# An antibody Fv against a LysM domain protein

The target is a LysM peptidoglycan-binding domain-containing protein from an Anaerolineae bacterium.

Target sequence: MQAKAEAAAQARDALGRGSQPVGTRGVLGGSERTHVVVAGDSLYKIAAHFYGNGNRWPEIFEANKDIIKNPRIIRPGQKLRIP

Starting Fv, with each chain numbered sequentially: VH: QVQLVESGGGLVQPGGSLRLSCAASGLIISDYIMNWVRQAPGKGLEWVSVIFVGGKTRYADSVKGRFTISRHNSKNTLYLEMNSLRPEDTAVYYCARQEFSPYEISMVWGQGTTVTVSS VL: DIQLTQSPSSLSASVGDRVTITCQASQDIDDFLNWYQQKPGKAPKLLIYDVSKLQTGVPSRFSASGSGTDFTFTISSLQPEDIATYYCQHFFFSTDSPTTFGGGTKVEIK

Predicted structure:
Amino acid sequence: MQAKAEAAAQARDALGRGSQPVGTRGVLGGSERTHVVVAGDSLYKIAAHFYGNGNRWPEIFEANKDIIKNPRIIRPGQKLRIP
Amino acid sequence: QVQLVESGGGLVQPGGSLRLSCAASGLIISDYIMNWVRQAPGKGLEWVSVIFVGGKTRYADSVKGRFTISRHNSKNTLYLEMNSLRPEDTAVYYCARQEFSPYEISMVWGQGTTVTVSS
Amino acid sequence: DIQLTQSPSSLSASVGDRVTITCQASQDIDDFLNWYQQKPGKAPKLLIYDVSKLQTGVPSRFSASGSGTDFTFTISSLQPEDIATYYCQHFFFSTDSPTTFGGGTKVEIK
Repeated sequence: MQAKAEAAAQARDALGRGSQPVGTRGVLGGSERTHVVVAGDSLYKIAAHFYGNGNRWPEIFEANKDIIKNPRIIRPGQKLRIP
Repeated sequence: QVQLVESGGGLVQPGGSLRLSCAASGLIISDYIMNWVRQAPGKGLEWVSVIFVGGKTRYADSVKGRFTISRHNSKNTLYLEMNSLRPEDTAVYYCARQEFSPYEISMVWGQGTTVTVSS
Repeated sequence: DIQLTQSPSSLSASVGDRVTITCQASQDIDDFLNWYQQKPGKAPKLLIYDVSKLQTGVPSRFSASGSGTDFTFTISSLQPEDIATYYCQHFFFSTDSPTTFGGGTKVEIK
């Protein structure tokens, strides 16, 4: 029981936690905006921060396929384009 | 309780047009990646179209230029506008939300609406 | 785009038999593969997500495994209610590359 709960929490961290955006503050089509990954980031959290909706994370993944092979794995120091 | 209900299917002649609707309850469509998937009689599942949260759209090659996916946020409804219909477009059309939850990435499906393109 | 090739396209087996279905991807899709069951006249029902994870409420006789390009779905002891068509599905997360489905495997009872 405890081990399954910990595994589920780790899986959520790999794709990000379901944080909810506050208003619309994401990218409005700017092509030069970037974000440097820090510890604890996920594509879901980054999308929530920039777009106000974590479900937009695939757009960040698509813009950074040269850097990110698996959307569940990003590393501190990676510089991601935020479309 | 999340529900997706498709409507607008029917019988139409080749070259005709239909608009399918997918009414959602228990979720806000504009917060999710939404898909149309179809299934011809006796055949497998075929992805048709997607609209991403940011509004980008993509289409299967077999429908590009003829079908348009869209949504109406205040009505909480997804649409598929189908023009220049062909007999091979005959299928059950499903509306599907891409599920992104802490535990899985999958689709949540409606029950489908039937489109028949026949003389 | 990713293509998924399911084998076999159909099979017939007895109650209690072990049934195995394969799904081969045209390129490495990591762990982004799901399995669905569809009964006639019904929408597909998710059985297994992320290659091997059993959806809540799905009987333990269903299992799956694989990685990269080669994936396997197994019914350990076929039951009459398992008559259905089974589909593998790949989620692409890119705006350029949508989800795709395998061709399906129709499972019948002898």

All structures and changes in binding described here are computed predictions, not measurements.

## The contacts around target Asn55, Trp57 and Glu59

Judged against the starting design, the heavy Asp31Ser variant's predicted hold on the target is neither firmer nor looser. Both residues make backbone hydrogen bonds to target Asn53 and Asn55, although the pose shifts. Such bonds can survive a change of side chain, which may explain the tolerance. The starting design remains the running best.

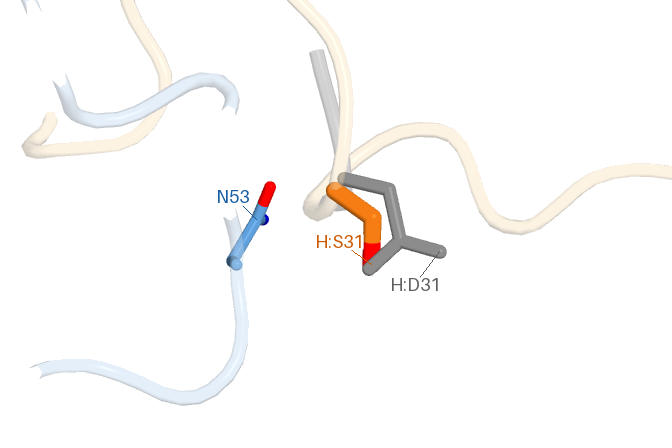
Heavy Asp31Ser beside target Asn53, with the old side chain gray, the new one orange and the target blue. Here and below, any dashes link polar atoms that lie close in one sampled model; some don't hold up in repeat predictions, and the text doesn't count them.

Next comes light Phe93Trp, with which predicted binding holds. Phenylalanine rests against target Trp57 and Pro58, and tryptophan does the same. The patch appears to accept either aromatic ring without rewarding the larger one, so phenylalanine stays.

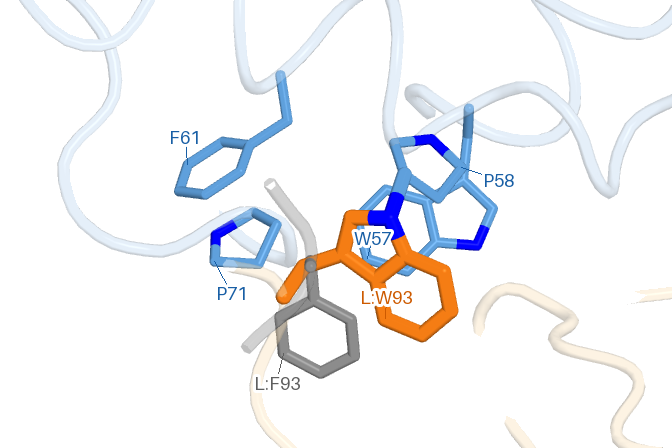
Light Phe93Trp among target Trp57, Pro58, Phe61 and Pro71.

The variant combining heavy Phe100Tyr and light Ser94Arg is compared with the running best, and its computed binding is about equivalent. Beforehand, heavy Phe100 lies against target Trp57, while light Ser94 only grazes target Glu62 and Lys65. The variant cannot be placed reliably on the target, so contacts cannot explain the result. Neither mutation is kept.

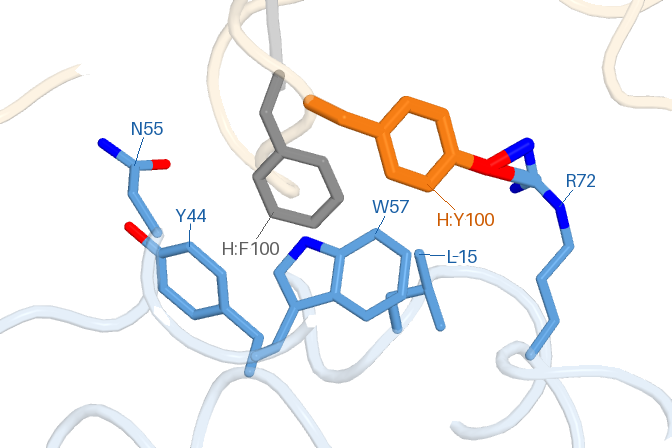
Heavy Phe100Tyr with target Leu15, Tyr44, Asn55, Trp57 and Arg72.

It seems that heavy Asp31Glu and light Thr95Val, placed together in the running best, are inconsequential for modelled binding. In a shifted pose, heavy Glu31 keeps the backbone hydrogen bonds to target Asn53 and Asn55. Light Thr95 packs against and hydrogen-bonds to target Glu62, whereas valine, which lacks the hydroxyl, finds no lasting partner. Those contacts may be dispensable, but the pair offers no gain and is set aside.

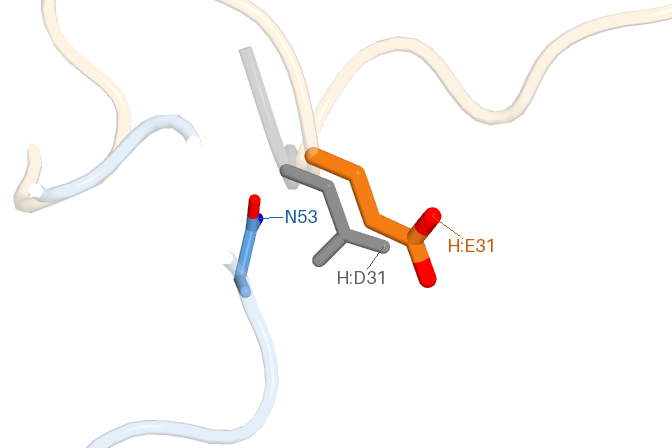
Heavy Asp31Glu near target Asn53, with the old binder laid onto the new pose.

With heavy Tyr32Asn and heavy Tyr103Glu, predicted affinity for the target improves. Heavy Tyr32 only brushes target Asn55, but the shorter asparagine forms a hydrogen bond with it, a natural pairing since amides can both donate and accept. Heavy Tyr103 leans on target Arg12, while its glutamate replacement has no persistent contact. The pose also moves, and heavy Gly54 loses its backbone hydrogen bond to target Glu59. The new bond is a plausible contributor, but the effects of the two mutations cannot be separated. Both enter the running best.

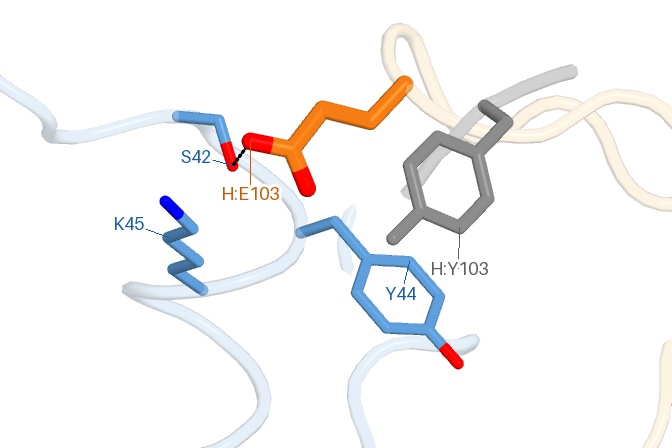
Heavy Tyr103Glu with target Ser42, Tyr44 and Lys45.

Against this new running best, the heavy Gly54Ser variant's predicted hold is firmer. Glycine, having no side chain, now scarcely reaches target Glu59, whereas serine packs against it. A small polar side chain suits a charged neighbor, and the gain probably comes from closing this gap. The mutation is carried forward.

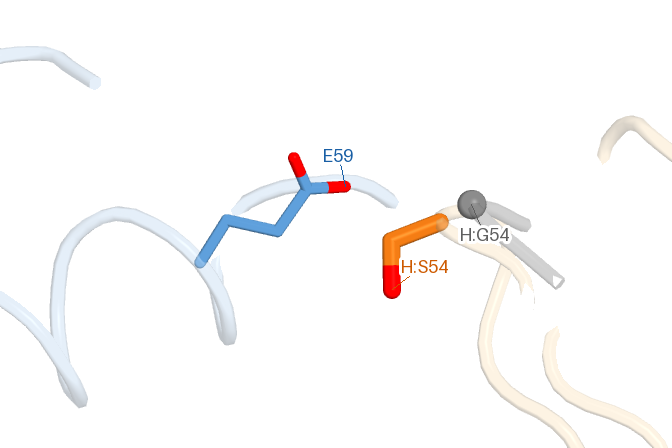
Heavy Gly54Ser beside target Glu59.

## The CDR3 loops at target Tyr44, Trp57 and Arg72

When heavy Phe100Tyr is made alone, computed binding holds steady. In the running best the phenylalanine ring touches both target Trp57 and Arg72. Tyrosine preserves this packing and adds a hydrogen bond to the arginine. The bond may merely repay the cost of taking the hydroxyl out of water, and the mutation is not adopted.

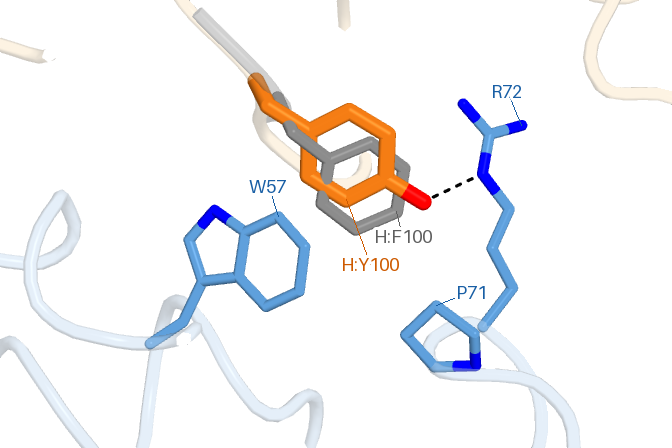
Heavy Phe100Tyr among target Trp57, Pro71 and Arg72.

The variant carrying heavy Phe100Ile and light Phe92Tyr is weighed against the running best, and its predicted binding is worse. Heavy Ile100 still meets target Trp57 but no longer reaches target Arg72. Light Phe92 also rests on that tryptophan, while tyrosine in its place makes no stable contact. The pose shifts, and light Thr95 stops packing against target Glu62. Thinner contact around the tryptophan and arginine is a likely cause, though either mutation or both could be responsible. Both are discarded.

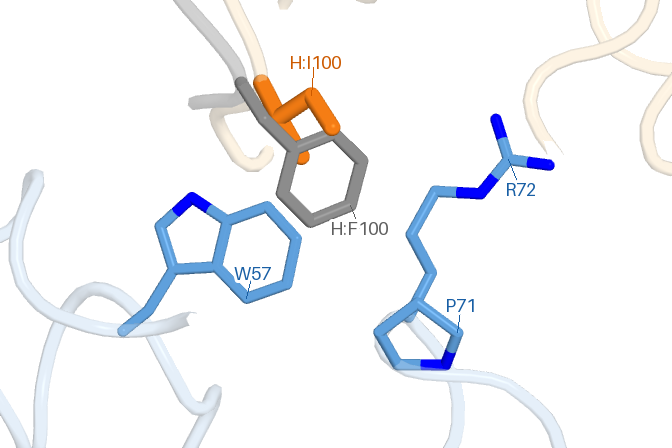
Heavy Phe100Ile among target Trp57, Pro71 and Arg72.

Placed in the running best, heavy Glu99Asp seems to matter little to predicted binding. Glutamate hydrogen-bonds to target Tyr44, whereas aspartate, shorter by one methylene, has no regular partner in the shifted pose. The bond may be worth little, or the movement may compensate for its loss. Glutamate is retained.

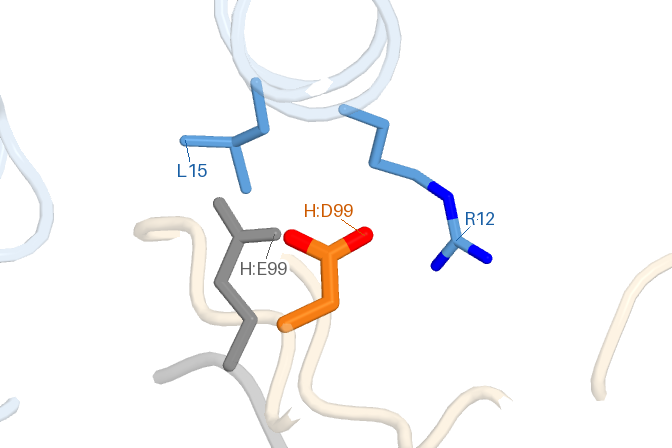
Heavy Glu99Asp with target Arg12 and Leu15, the old binder superimposed on the new pose.

## The loops facing target Asn70, Pro71 and Arg72

For light Phe32Asp, modelled affinity improves. The phenylalanine lies across target Asn70, Pro71 and Arg72. Aspartate trades that packing for a hydrogen bond to the asparagine and a salt bridge with the arginine. This target loop offers hydrogen-bond donors and a positive charge, so a carboxylate plausibly complements it better than a nonpolar ring does. The variant becomes the running best.

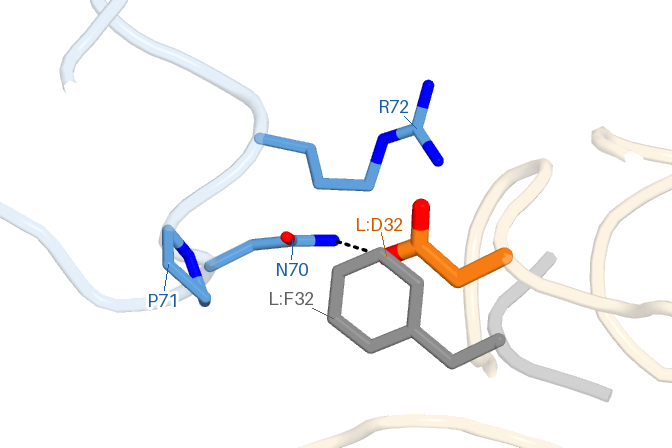
Light Phe32Asp facing target Asn70, Pro71 and Arg72.

Judged against the updated running best, heavy Phe100Tyr gives a predicted hold that is neither tighter nor looser. Both rings sit against target Trp57 and Arg72, and this time tyrosine adds no hydrogen bond. The hydroxyl again appears to offer no advantage, and phenylalanine stays.

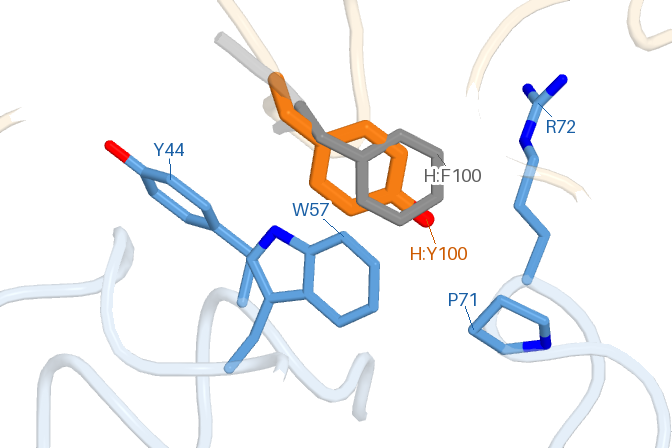
Heavy Phe100Tyr with target Tyr44, Trp57, Pro71 and Arg72.

When heavy Phe100Tyr is joined by light Asp31Ser, binding is expected to hold. Tyrosine keeps the packing against target Trp57 and Arg72. Light Asp31, salt-bridged to that arginine in the starting design, by now has no consistent contact, and neither does serine. The pose shifts and light Phe93 gains contact with target Pro58, without evident benefit. The pair is left out.

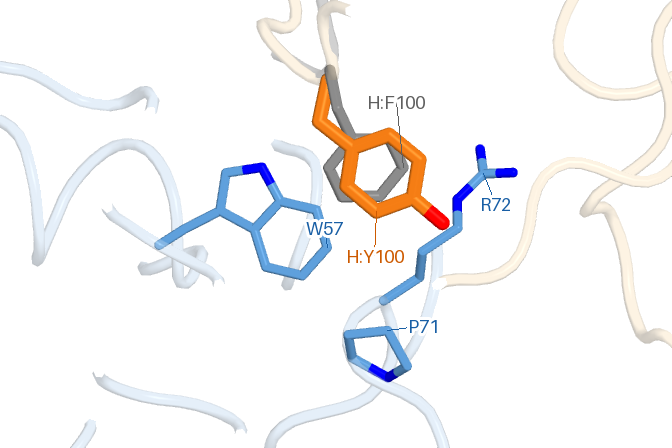
Heavy Phe100Tyr near target Trp57, Pro71 and Arg72, with the old binder laid onto the new pose.

Light Asp31Ser is then assessed alone, and its computed binding is about equal to that of the running best. Neither side chain engages the target steadily, which probably explains why removing the charge matters so little. Aspartate remains.

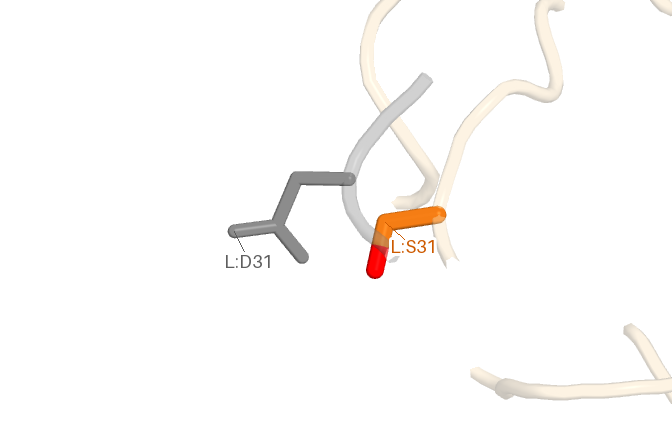
Light Asp31Ser, with no target residue close enough to be drawn.

## The charged sites at target Lys45 and Arg72

It appears that heavy Ser101Gly together with heavy Pro102Glu is neutral for predicted binding. Both original residues lie against target Tyr44. Glycine gives up that contact, while glutamate instead packs against target Lys45 and forms a salt bridge with it. The new ion pair may offset the lost packing, and neither mutation is carried forward.

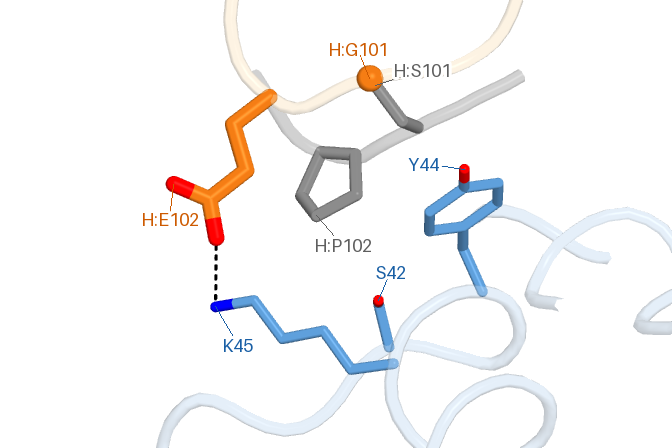
Heavy Pro102Glu and Ser101Gly beside target Ser42, Tyr44 and Lys45.

With light Asp50Ser, predicted affinity is maintained. Aspartate forms a salt bridge with target Arg72, which serine hardly reaches, but light Asp31 regains its own bridge to that arginine. Neighboring carboxylates thus seem able to substitute for one another. The running best keeps light Asp50.

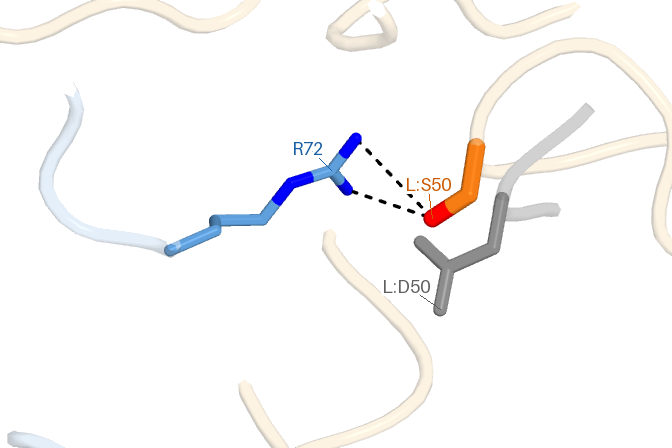
Light Asp50Ser beside target Arg72.

Relative to the running best, the heavy Phe100Asp variant's modelled hold is about as firm. Ring packing against target Trp57 and Arg72 gives way to a salt bridge with the arginine, apparently an even trade, and the mutation is not kept. Phenylalanine, tyrosine and aspartate can all engage that arginine, while the isoleucine tried earlier does not. This suggests that reaching it matters more than aromaticity, although isoleucine is never tested alone.

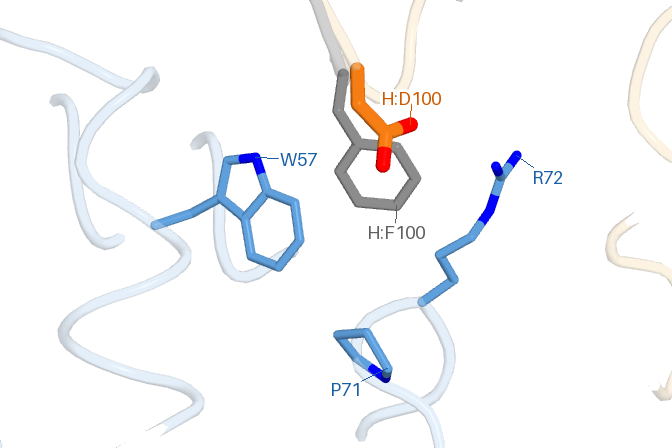
Heavy Phe100Asp among target Trp57, Pro71 and Arg72.

In the case of heavy Pro102Ile, computed binding holds. Proline rests on target Tyr44, whereas isoleucine settles against target Lys45, whose long aliphatic stem can accommodate a nonpolar neighbor. One packing contact seems to replace another, and proline stays.

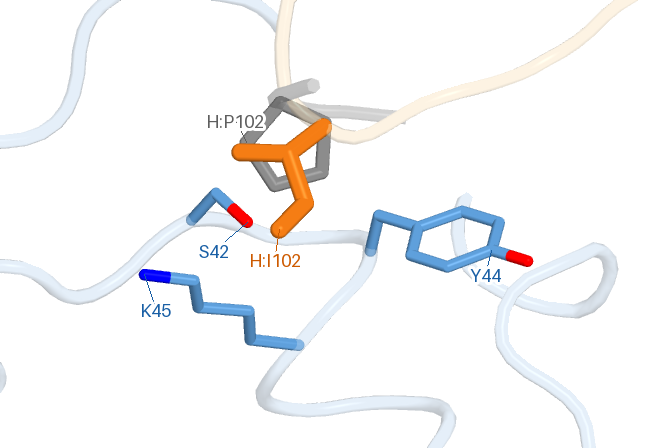
Heavy Pro102Ile beside target Ser42, Tyr44 and Lys45.

## The assembled interface

The overall best design carries heavy Tyr32Asn, Gly54Ser and Tyr103Glu, together with light Phe32Asp. It is predicted to bind far better than the starting design, and its interface is modelled with moderate confidence.

Final Fv: VH: QVQLVESGGGLVQPGGSLRLSCAASGLIISDNIMNWVRQAPGKGLEWVSVIFVSGKTRYADSVKGRFTISRHNSKNTLYLEMNSLRPEDTAVYYCARQEFSPEEISMVWGQGTTVTVSS VL: DIQLTQSPSSLSASVGDRVTITCQASQDIDDDLNWYQQKPGKAPKLLIYDVSKLQTGVPSRFSASGSGTDFTFTISSLQPEDIATYYCQHFFFSTDSPTTFGGGTKVEIK

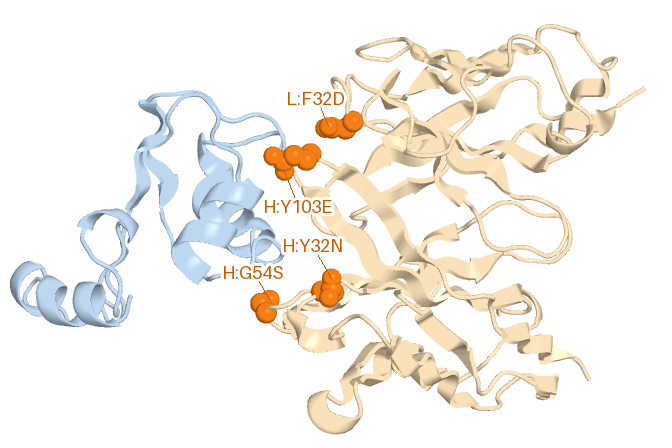
The whole final complex, with the target pale blue, the binder pale orange and the side chains that differ from the start as orange spheres.

The predictions favor compact polar side chains around an aromatic center. The best-supported choices, each tested alone, are aspartate at light 32, facing target Asn70 and Arg72, and serine at heavy 54, against target Glu59. Asparagine at heavy 32, bonded to target Asn55, is supported only in combination with glutamate at heavy 103.

In the center, heavy Phe100 and light Phe93 cover target Trp57, while heavy Ile33 and Phe52 meet target Pro58. Around them, light Asp30 bonds to target Asn70, light Asp50 pairs with target Arg72, and heavy Ser101 and Pro102 rest on target Tyr44. Heavy 31 tolerates different polar side chains, light 93 accepts phenylalanine or tryptophan, and heavy 100 accepts a ring or a carboxylate that reaches target Arg72.

The combination to avoid is heavy Ile100 with light Tyr92, which thins the packing around target Trp57 and Arg72. Enlarging a ring or exchanging one contact for another often leaves predicted binding unchanged. What the predictions favor is keeping that center covered while matching the target's nearby polar groups with short, complementary side chains.